# Fitting a nanobody to a histidine loop on a cupin barrel

A histidine sits in an exposed loop of this target, with two prolines just before it and a threonine and another histidine just after. Its ring can both pack against other side chains and form hydrogen bonds. The target is a Cupin 2 conserved barrel domain protein from Clostridium, and the binder is a 116-residue nanobody. All structures and outcomes here are computed predictions, untested in the lab.

Target sequence: MQLVRISDHQVYSDDRFVKKDMINEEKALMFMLNLKPGQEIPPHTHGERGLIIYVVSGSGTLSVSNKTEKIAVGDAIYCSGNELFSMKNTSEGNLSCFASLTK

Starting nanobody: QVQLQESGGGLVQPGGSLRLSCAASGDIRRFYNMGWYRQSPGKQRELVATINKDGTTGHVYSVKGRFTISRENAKNAWYLQMNSLKPEDTGVYYCHALDEDYYESWGQGTQVTVSS

Here is the predicted structure of the unmutated complex.
């Protein structure tokens, strides 16, 4: 069993968004995506892994292929590995998301 | 530091083809995604295509079906085959790479001009 506390991994930087690794297993990668206002994760795909996002705090915008969605605390999103994913903190507060890449 | 160098840009007529190459100075298997961006006159730099380390590709809608991204790990290189070129494809094309921590690497750019 590996236990992580999400509150220990909500870390931000002025230079860029922070990807904070928590658990790194073959079948599941678990990490935090922490974005100050205006910070952005560039578009990319995830290959054979699916992406799960859960918004822990804050709000922002995410894009999957041609769809753009506003996201906020309590939202959960699934993105298949062949879909083009990006995310931006379009709010005035900090955004923190739990993320997992599974296969 | 891995350095990225573009080649293959130039002037081409509408309907023509070009093949862009990105040569990396190091092992590209360290990258999570490798790709191409472009910047058209008066516009922001935008993603064109990307390939994941496991071979999965992504293309923006405006180039889907016309452009194909590919890679050669053994040559530390990736490519953009551009077919059926249109004047709106004119711009500076940059190779781009993203590691597993989402740190970005950029080339210096190569000009593509589609004009009759």
């Amino acid at each position: 069993m590996q236990l992580v506390r999400i509150s220990d991994h909500q870390v931000y930087s002025d230079d860029r968004f922070v990807k904070k690794d928590m658990i790194n297993e073959e079948k599941a990668l678990m990490f935090m995506l922490n974005l100050k206002p205006g910070q952005e994760i560039p578009p990319h795909t995830h290959g054979e892994r699916g992406l799960i996002i859960y918004v822990v705090s804050g709000s922002g915008t995410l894009s999957v292929s041609n769809k753009t969605e506003k996201i906020a605390v309590g939202d959960a999103i699934y993105c298949s590995g062949n879909e083009l994913f990006s995310m931006k903190n379009t709010s005035e507060g900090n955004l923190s998301c739990f993320a997992s890449l599974t296969k | 530091q891995v350095q990225l160098q573009e080649s293959g840009g130039g002037l081409v007529q509408p309907g023509g083809s070009l093949r862009l190459s990105c040569a990396a100075s190091g092992d590209i298997r360290r990258f999570y995604n490798m790709g191409w961006y472009r910047q058209s006159p008066g516009k922001q730099r935008e993603l064109v295509a990307t390939i994941n380390k496991d071979g999965t590709t992504g293309h923006v809608y405006s180039v889907k079906g016309r452009f194909t991204i590919s890679r050669e790990n053994a040559k530390n290189a990736w490519y953009l085959q551009m077919n059926s070129l249109k004047p709106e494809d004119t711009g500076v094309y940059y190779c781009h790479a993203l590691d597993e921590d989402y740190y970005e690497s950029w080339g210096q750019g190569t000009q593509v001009t589609v004009s009759s």

Numbering is sequential along each chain, with no antibody scheme applied. That histidine is the target's H44, and the nanobody's CDR1 and CDR3 both touch it. CDR2 lies along the target's T45 to E48, while CDR3 also reaches the target's R16, F17 and K19. Every substitution is made in the nanobody and compared with the running best, initially the starting design.

## Trial 1: Y32V and Y102L

The bottom line on Y32V with Y102L is poorer predicted binding. In CDR1, Y32 packs against the target's H44 and H46, whereas valine finds no steady partner. In CDR3, leucine keeps the backbone hydrogen bond to the target's R16 and still touches F17, K19 and H44, but gives up L33, I41 and the tyrosine's hydrogen bond to H44.

The salt bridge from the binder's D101 to the target's K19 also disappears. Neither substitution can be blamed alone, and both are dropped.

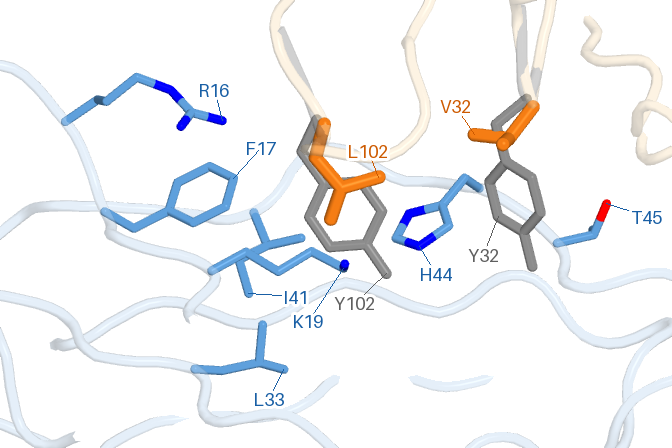
Y102L and Y32V near the target's R16, F17, K19 and H44, with old side chains in gray, new ones in orange and target residues in blue. Only one of the repeated predictions is pictured each time, with dashes for its possible hydrogen bonds; the text follows the consensus of the predictions, so the two can differ.

## Trial 2: Y103F

Y103F is worth a look, because it leaves predicted binding about where it was. This CDR3 residue rests against the target's R16 with or without its hydroxyl, which suggests that the ring supplies the contact. The running best keeps tyrosine.

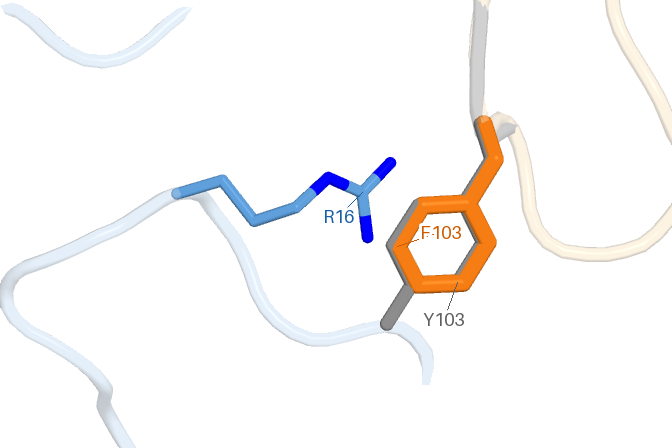
Y103F beside the target's R16.

## Trial 3: Y32D

As a result of Y32D, predicted affinity is neither appreciably gained nor lost. Aspartate gives up the tyrosine's packing on the target's H44 and H46 and makes no lasting contact of its own. That packing therefore seems dispensable in this design. The substitution is not kept.

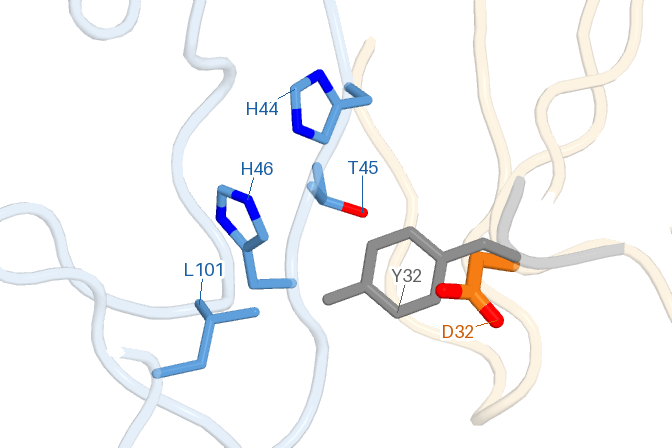
Y32D near the target's H44, T45 and H46.

## Trial 4: Y102N

With Y102N, modelled binding worsens sharply. The tyrosine lies among the target's F17, K19, L33, I41 and H44, and with asparagine the model cannot place the nanobody reliably. A small polar amide is probably a poor match for this largely greasy pocket. Tyrosine stays.

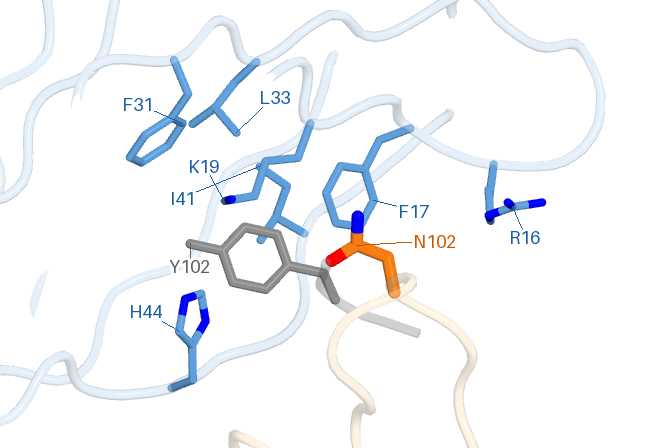
Y102N among the target's F17, K19, L33, I41 and H44.

## Trial 5: D101W

D101W is classed as strongly affinity-reducing in the prediction. The CDR3 aspartate forms a salt bridge with the target's K19 and a backbone hydrogen bond to R16, although it also sits near the negative D21. Tryptophan yields no dependable complex and is rejected. Lost charge pairing, added bulk or both could be responsible.

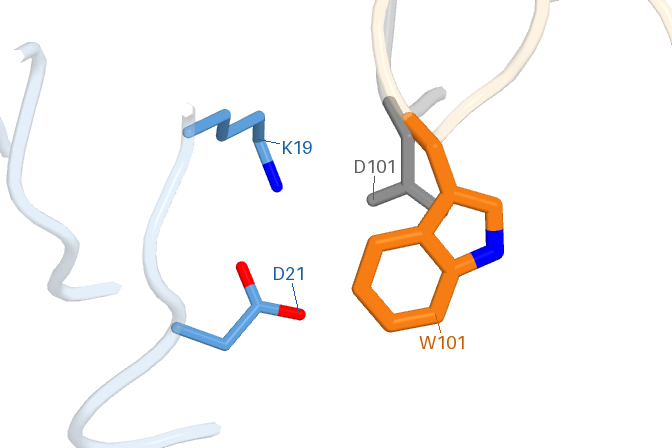
D101W next to the target's K19 and D21.

## Trial 6: N33R and Y102G

Our model suggests that N33R with Y102G severely hinders recognition of the target. In CDR1, N33 packs on the target's H44 and hydrogen-bonds to both the backbone and side chain of T45. Arginine is much longer, while glycine at 102 leaves nothing to fill the pocket. Either could explain why no convincing pose emerges, and neither is kept.

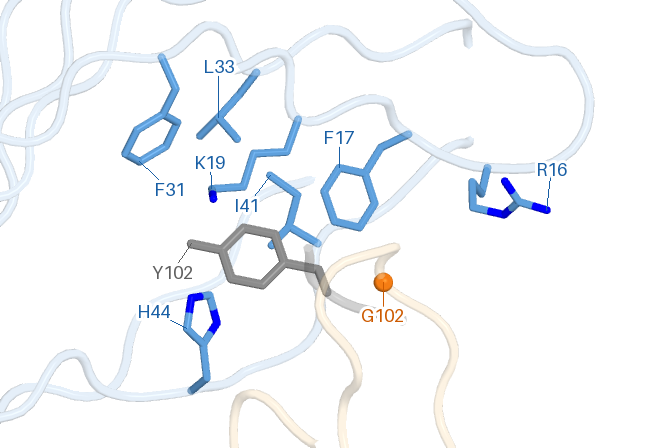
Y102G with the target's F17, K19, I41 and H44.

## Trial 7: G58Q and E104V

For G58Q with E104V, the bottom line is much poorer predicted binding. G58 in CDR2 only grazes the target's T45, and E104 in CDR3 packs on the target's P42. The variant has no trustworthy pose, and those modest contacts do not explain so large a loss. The starting design remains the running best.

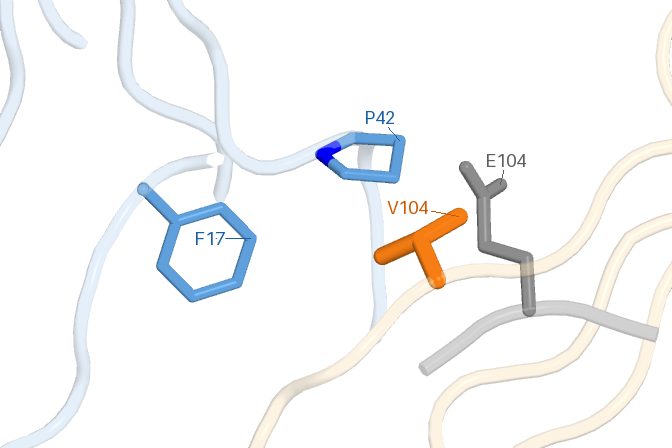
E104V near the target's F17 and P42.

## Trial 8: D54S and G58F

The pairing of D54S and G58F is worth a look, because it improves predicted binding. In CDR2, D54 touches the target's G47 and hydrogen-bonds to the backbone of E48, but also brings its negative charge close to that glutamate. Serine simply packs on E48. At 58, phenylalanine reaches the target's T45 and L84, where glycine offered almost nothing.

The binder's L47 loses the target's P43, and its N52 stops packing on the target's T45. Charge relief and new hydrophobic contact plausibly outweigh these losses, though their shares are unknown. Both substitutions enter the running best.

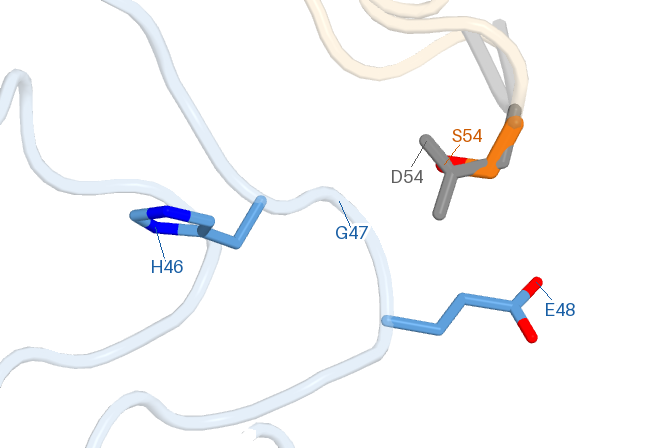
D54S alongside the target's H46, G47 and E48.

## Trial 9: Y102L

As a result of Y102L, the design gains predicted affinity. Leucine retains the backbone hydrogen bond to the target's R16 and the packing on F17 and H44. It loses K19, I41 and the hydrogen bond to H44, so the contacts alone do not explain the gain. A smaller hydrophobic side chain may simply seat more comfortably.

Trial 1 included this substitution too, but alongside Y32V and with the original CDR2, so context may matter. Leucine is carried forward.

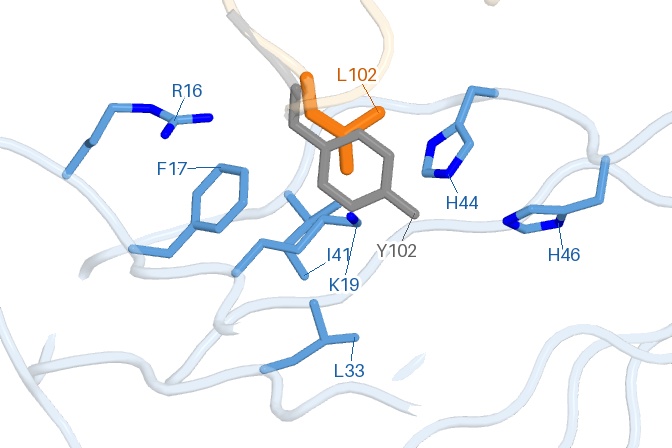
Y102L among the target's R16, F17, K19, I41 and H44.

## Trial 10: L98F and L102F

With L98F and L102F together, modelled binding worsens greatly. At 98 in CDR3, phenylalanine touches the target's P42 and H44 just as leucine does. At 102, it keeps F17 and H44 and adds K19, I41 and P42, but loses the backbone hydrogen bond to R16.

Meanwhile, the binder's N33 and N52 lose their hydrogen bonds to the target's T45. The larger rings may push the nanobody out of register, trading precise polar contacts for extra packing. Both leucines stay.

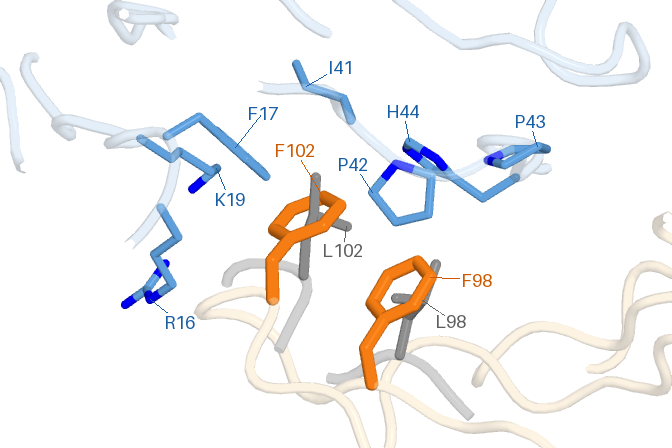
L102F and L98F around the target's F17, I41, P42 and H44.

## Trial 11: F58P and Y103W

The combination of F58P and Y103W is classed as affinity-enhancing in the model. Proline covers the target's T45 and L84 as phenylalanine did, and tryptophan takes over the packing on the target's R16.

The contacts change elsewhere. The binder's Y32 leaves the target's H44 and gains a hydrogen bond to the backbone of H46, while its framework residue Y61 meets the target's N66. This hints at a small reseating, perhaps helped by a compact proline or a broader ring against the arginine. The pair joins the running best, with the credit undivided.

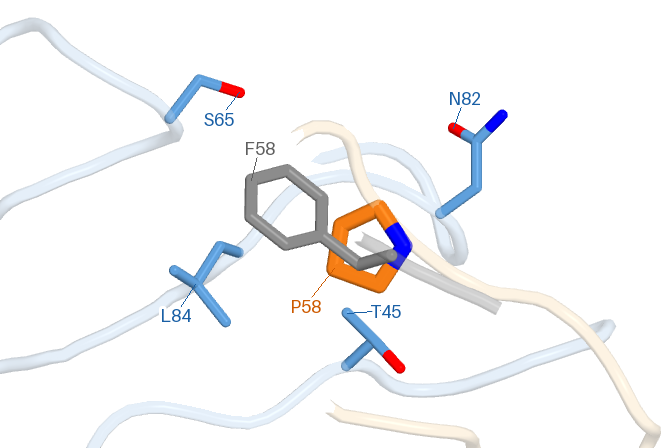
F58P near the target's T45, S65, N82 and L84.

## Trial 12: N33Y and P58R

Our model suggests that N33Y with P58R badly impairs recognition of the target. Tyrosine replaces the short amide that bonds to the target's T45, and arginine puts a long, charged side chain where proline meets the target's T45 and L84. No reliable arrangement is found. Crowding at either position is plausible, and both substitutions are discarded.

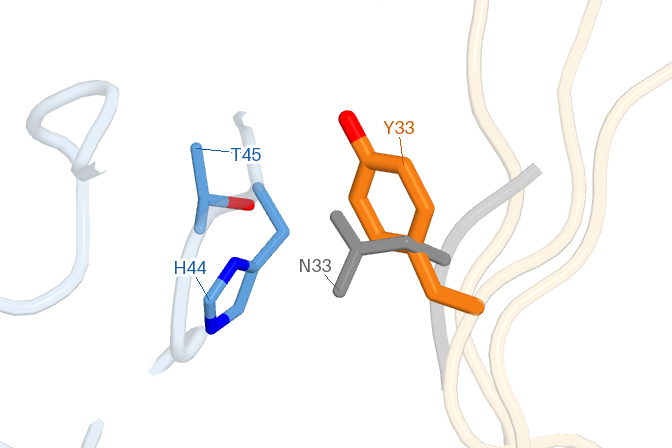
N33Y beside the target's H44 and T45.

## Trial 13: L102W and E104F

The bottom line on L102W with E104F is far weaker predicted binding. Large rings replace the leucine against the target's F17 and H44 and the glutamate against its P42, and the model no longer settles on a complex. CDR3 may lack room for them, though the glutamate's loss could also matter. The running best is unchanged.

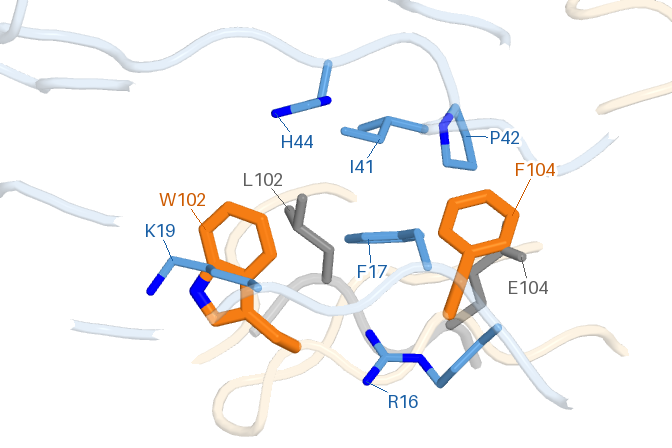
L102W and E104F near the target's F17, P42 and H44.

## Trial 14: L102Y

L102Y is worth a look, because it impairs predicted binding. Tyrosine keeps leucine's contacts, adds the target's K19, L33 and I41, and restores the hydrogen bond to H44. This reversal agrees with trial 9: a longer list of contacts need not mean a better fit. The contacts do not reveal tyrosine's cost, and leucine stays.

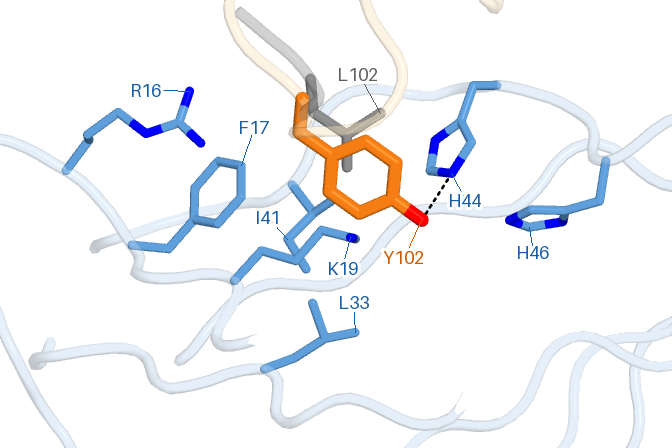
L102Y among the target's F17, K19, L33, I41 and H44.

## Trial 15: S54T and L98R

As a result of S54T and L98R, a great deal of predicted affinity is lost. S54 by now only brushes the target's G47 and E48, whereas L98 packs on its P42 and H44. The variant cannot be positioned with confidence. A charged arginine against those rings is the likelier culprit, but threonine is not tested separately. Neither is kept.

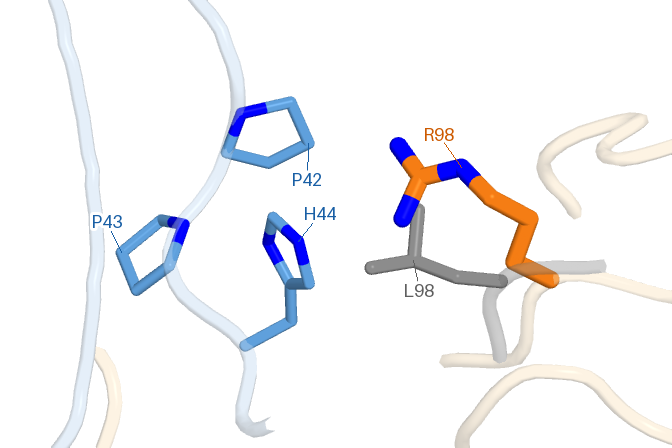
L98R laid onto the earlier design's pose, beside the target's P42, P43 and H44.

## Trial 16: Y32F and T56A

With Y32F and T56A, modelled binding worsens. Phenylalanine packs on the target's H44 and H46 but loses the hydrogen bond to the H46 backbone. In CDR2, alanine swaps threonine's faint contact with the target's T45 and G47 for an equally faint one with N82.

The binder's N33 also loses its bond to the side chain of the target's T45, and N52 comes away from the target's G47. The grip on this loop appears to loosen, and the pair is set aside.

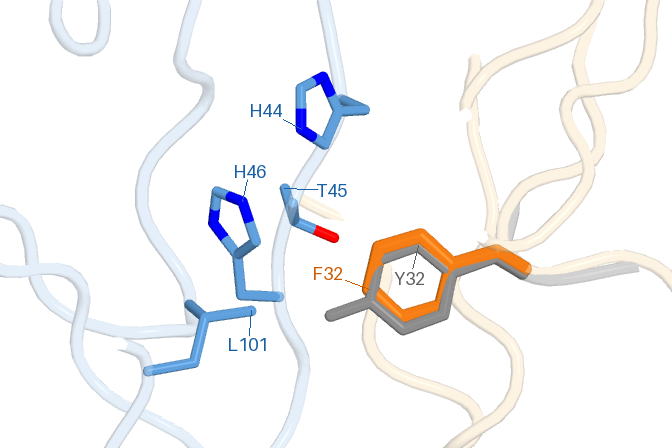
Y32F near the target's H44, T45 and H46.

## Trial 17: N33I and L102F

N33I with L102F is classed as strongly affinity-reducing in the prediction. Isoleucine's side chain cannot reproduce the asparagine's hydrogen bonds to the target's T45, and phenylalanine adds bulk against the target's F17 and H44. No credible pose results, so the two effects cannot be separated. Both are dropped.

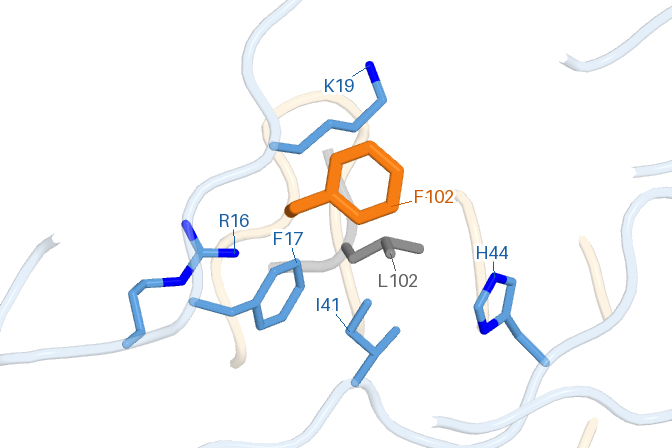
L102F with the target's F17, K19, I41 and H44.

## What this target wants from a binder

The overall best is the design from trial 11, which carries D54S, G58P, Y102L and Y103W. It is predicted to bind far better than the start, with a confidently modelled interface.

Final nanobody: QVQLQESGGGLVQPGGSLRLSCAASGDIRRFYNMGWYRQSPGKQRELVATINKSGTTPHVYSVKGRFTISRENAKNAWYLQMNSLKPEDTGVYYCHALDEDLWESWGQGTQVTVSS

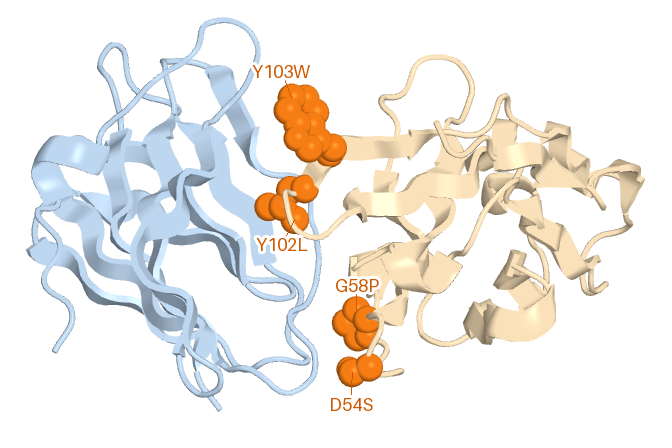
The whole final complex, with the target in pale blue, the binder in pale orange and side chains that differ from the start as orange spheres.

Along the target's histidine loop, the predictions favor well-placed polar groups. The binder's N33 and N52 hydrogen-bond to the target's T45, and Y32 bonds to the backbone of H46, although position 32 tolerates aspartate in the starting design. In CDR2, the favored design has a small neutral residue at 54 near the target's E48 and a compact nonpolar one at 58 against T45 and L84.

In CDR3, the predictions favor moderate hydrophobic side chains around the target's H44: leucine at 98 by P42 and leucine at 102 by F17. They also favor keeping aspartate at 101 for the target's K19 and an aromatic ring at 103 for its R16.

The clearest things to avoid are asparagine at 102 and tryptophan at 101. Replacing N33, L98 or E104, or putting phenylalanine or tryptophan at 102, also accompanies large predicted losses, but only in paired substitutions. Extra packing is best judged by whether the hydrogen bonds to the target's T45 survive it.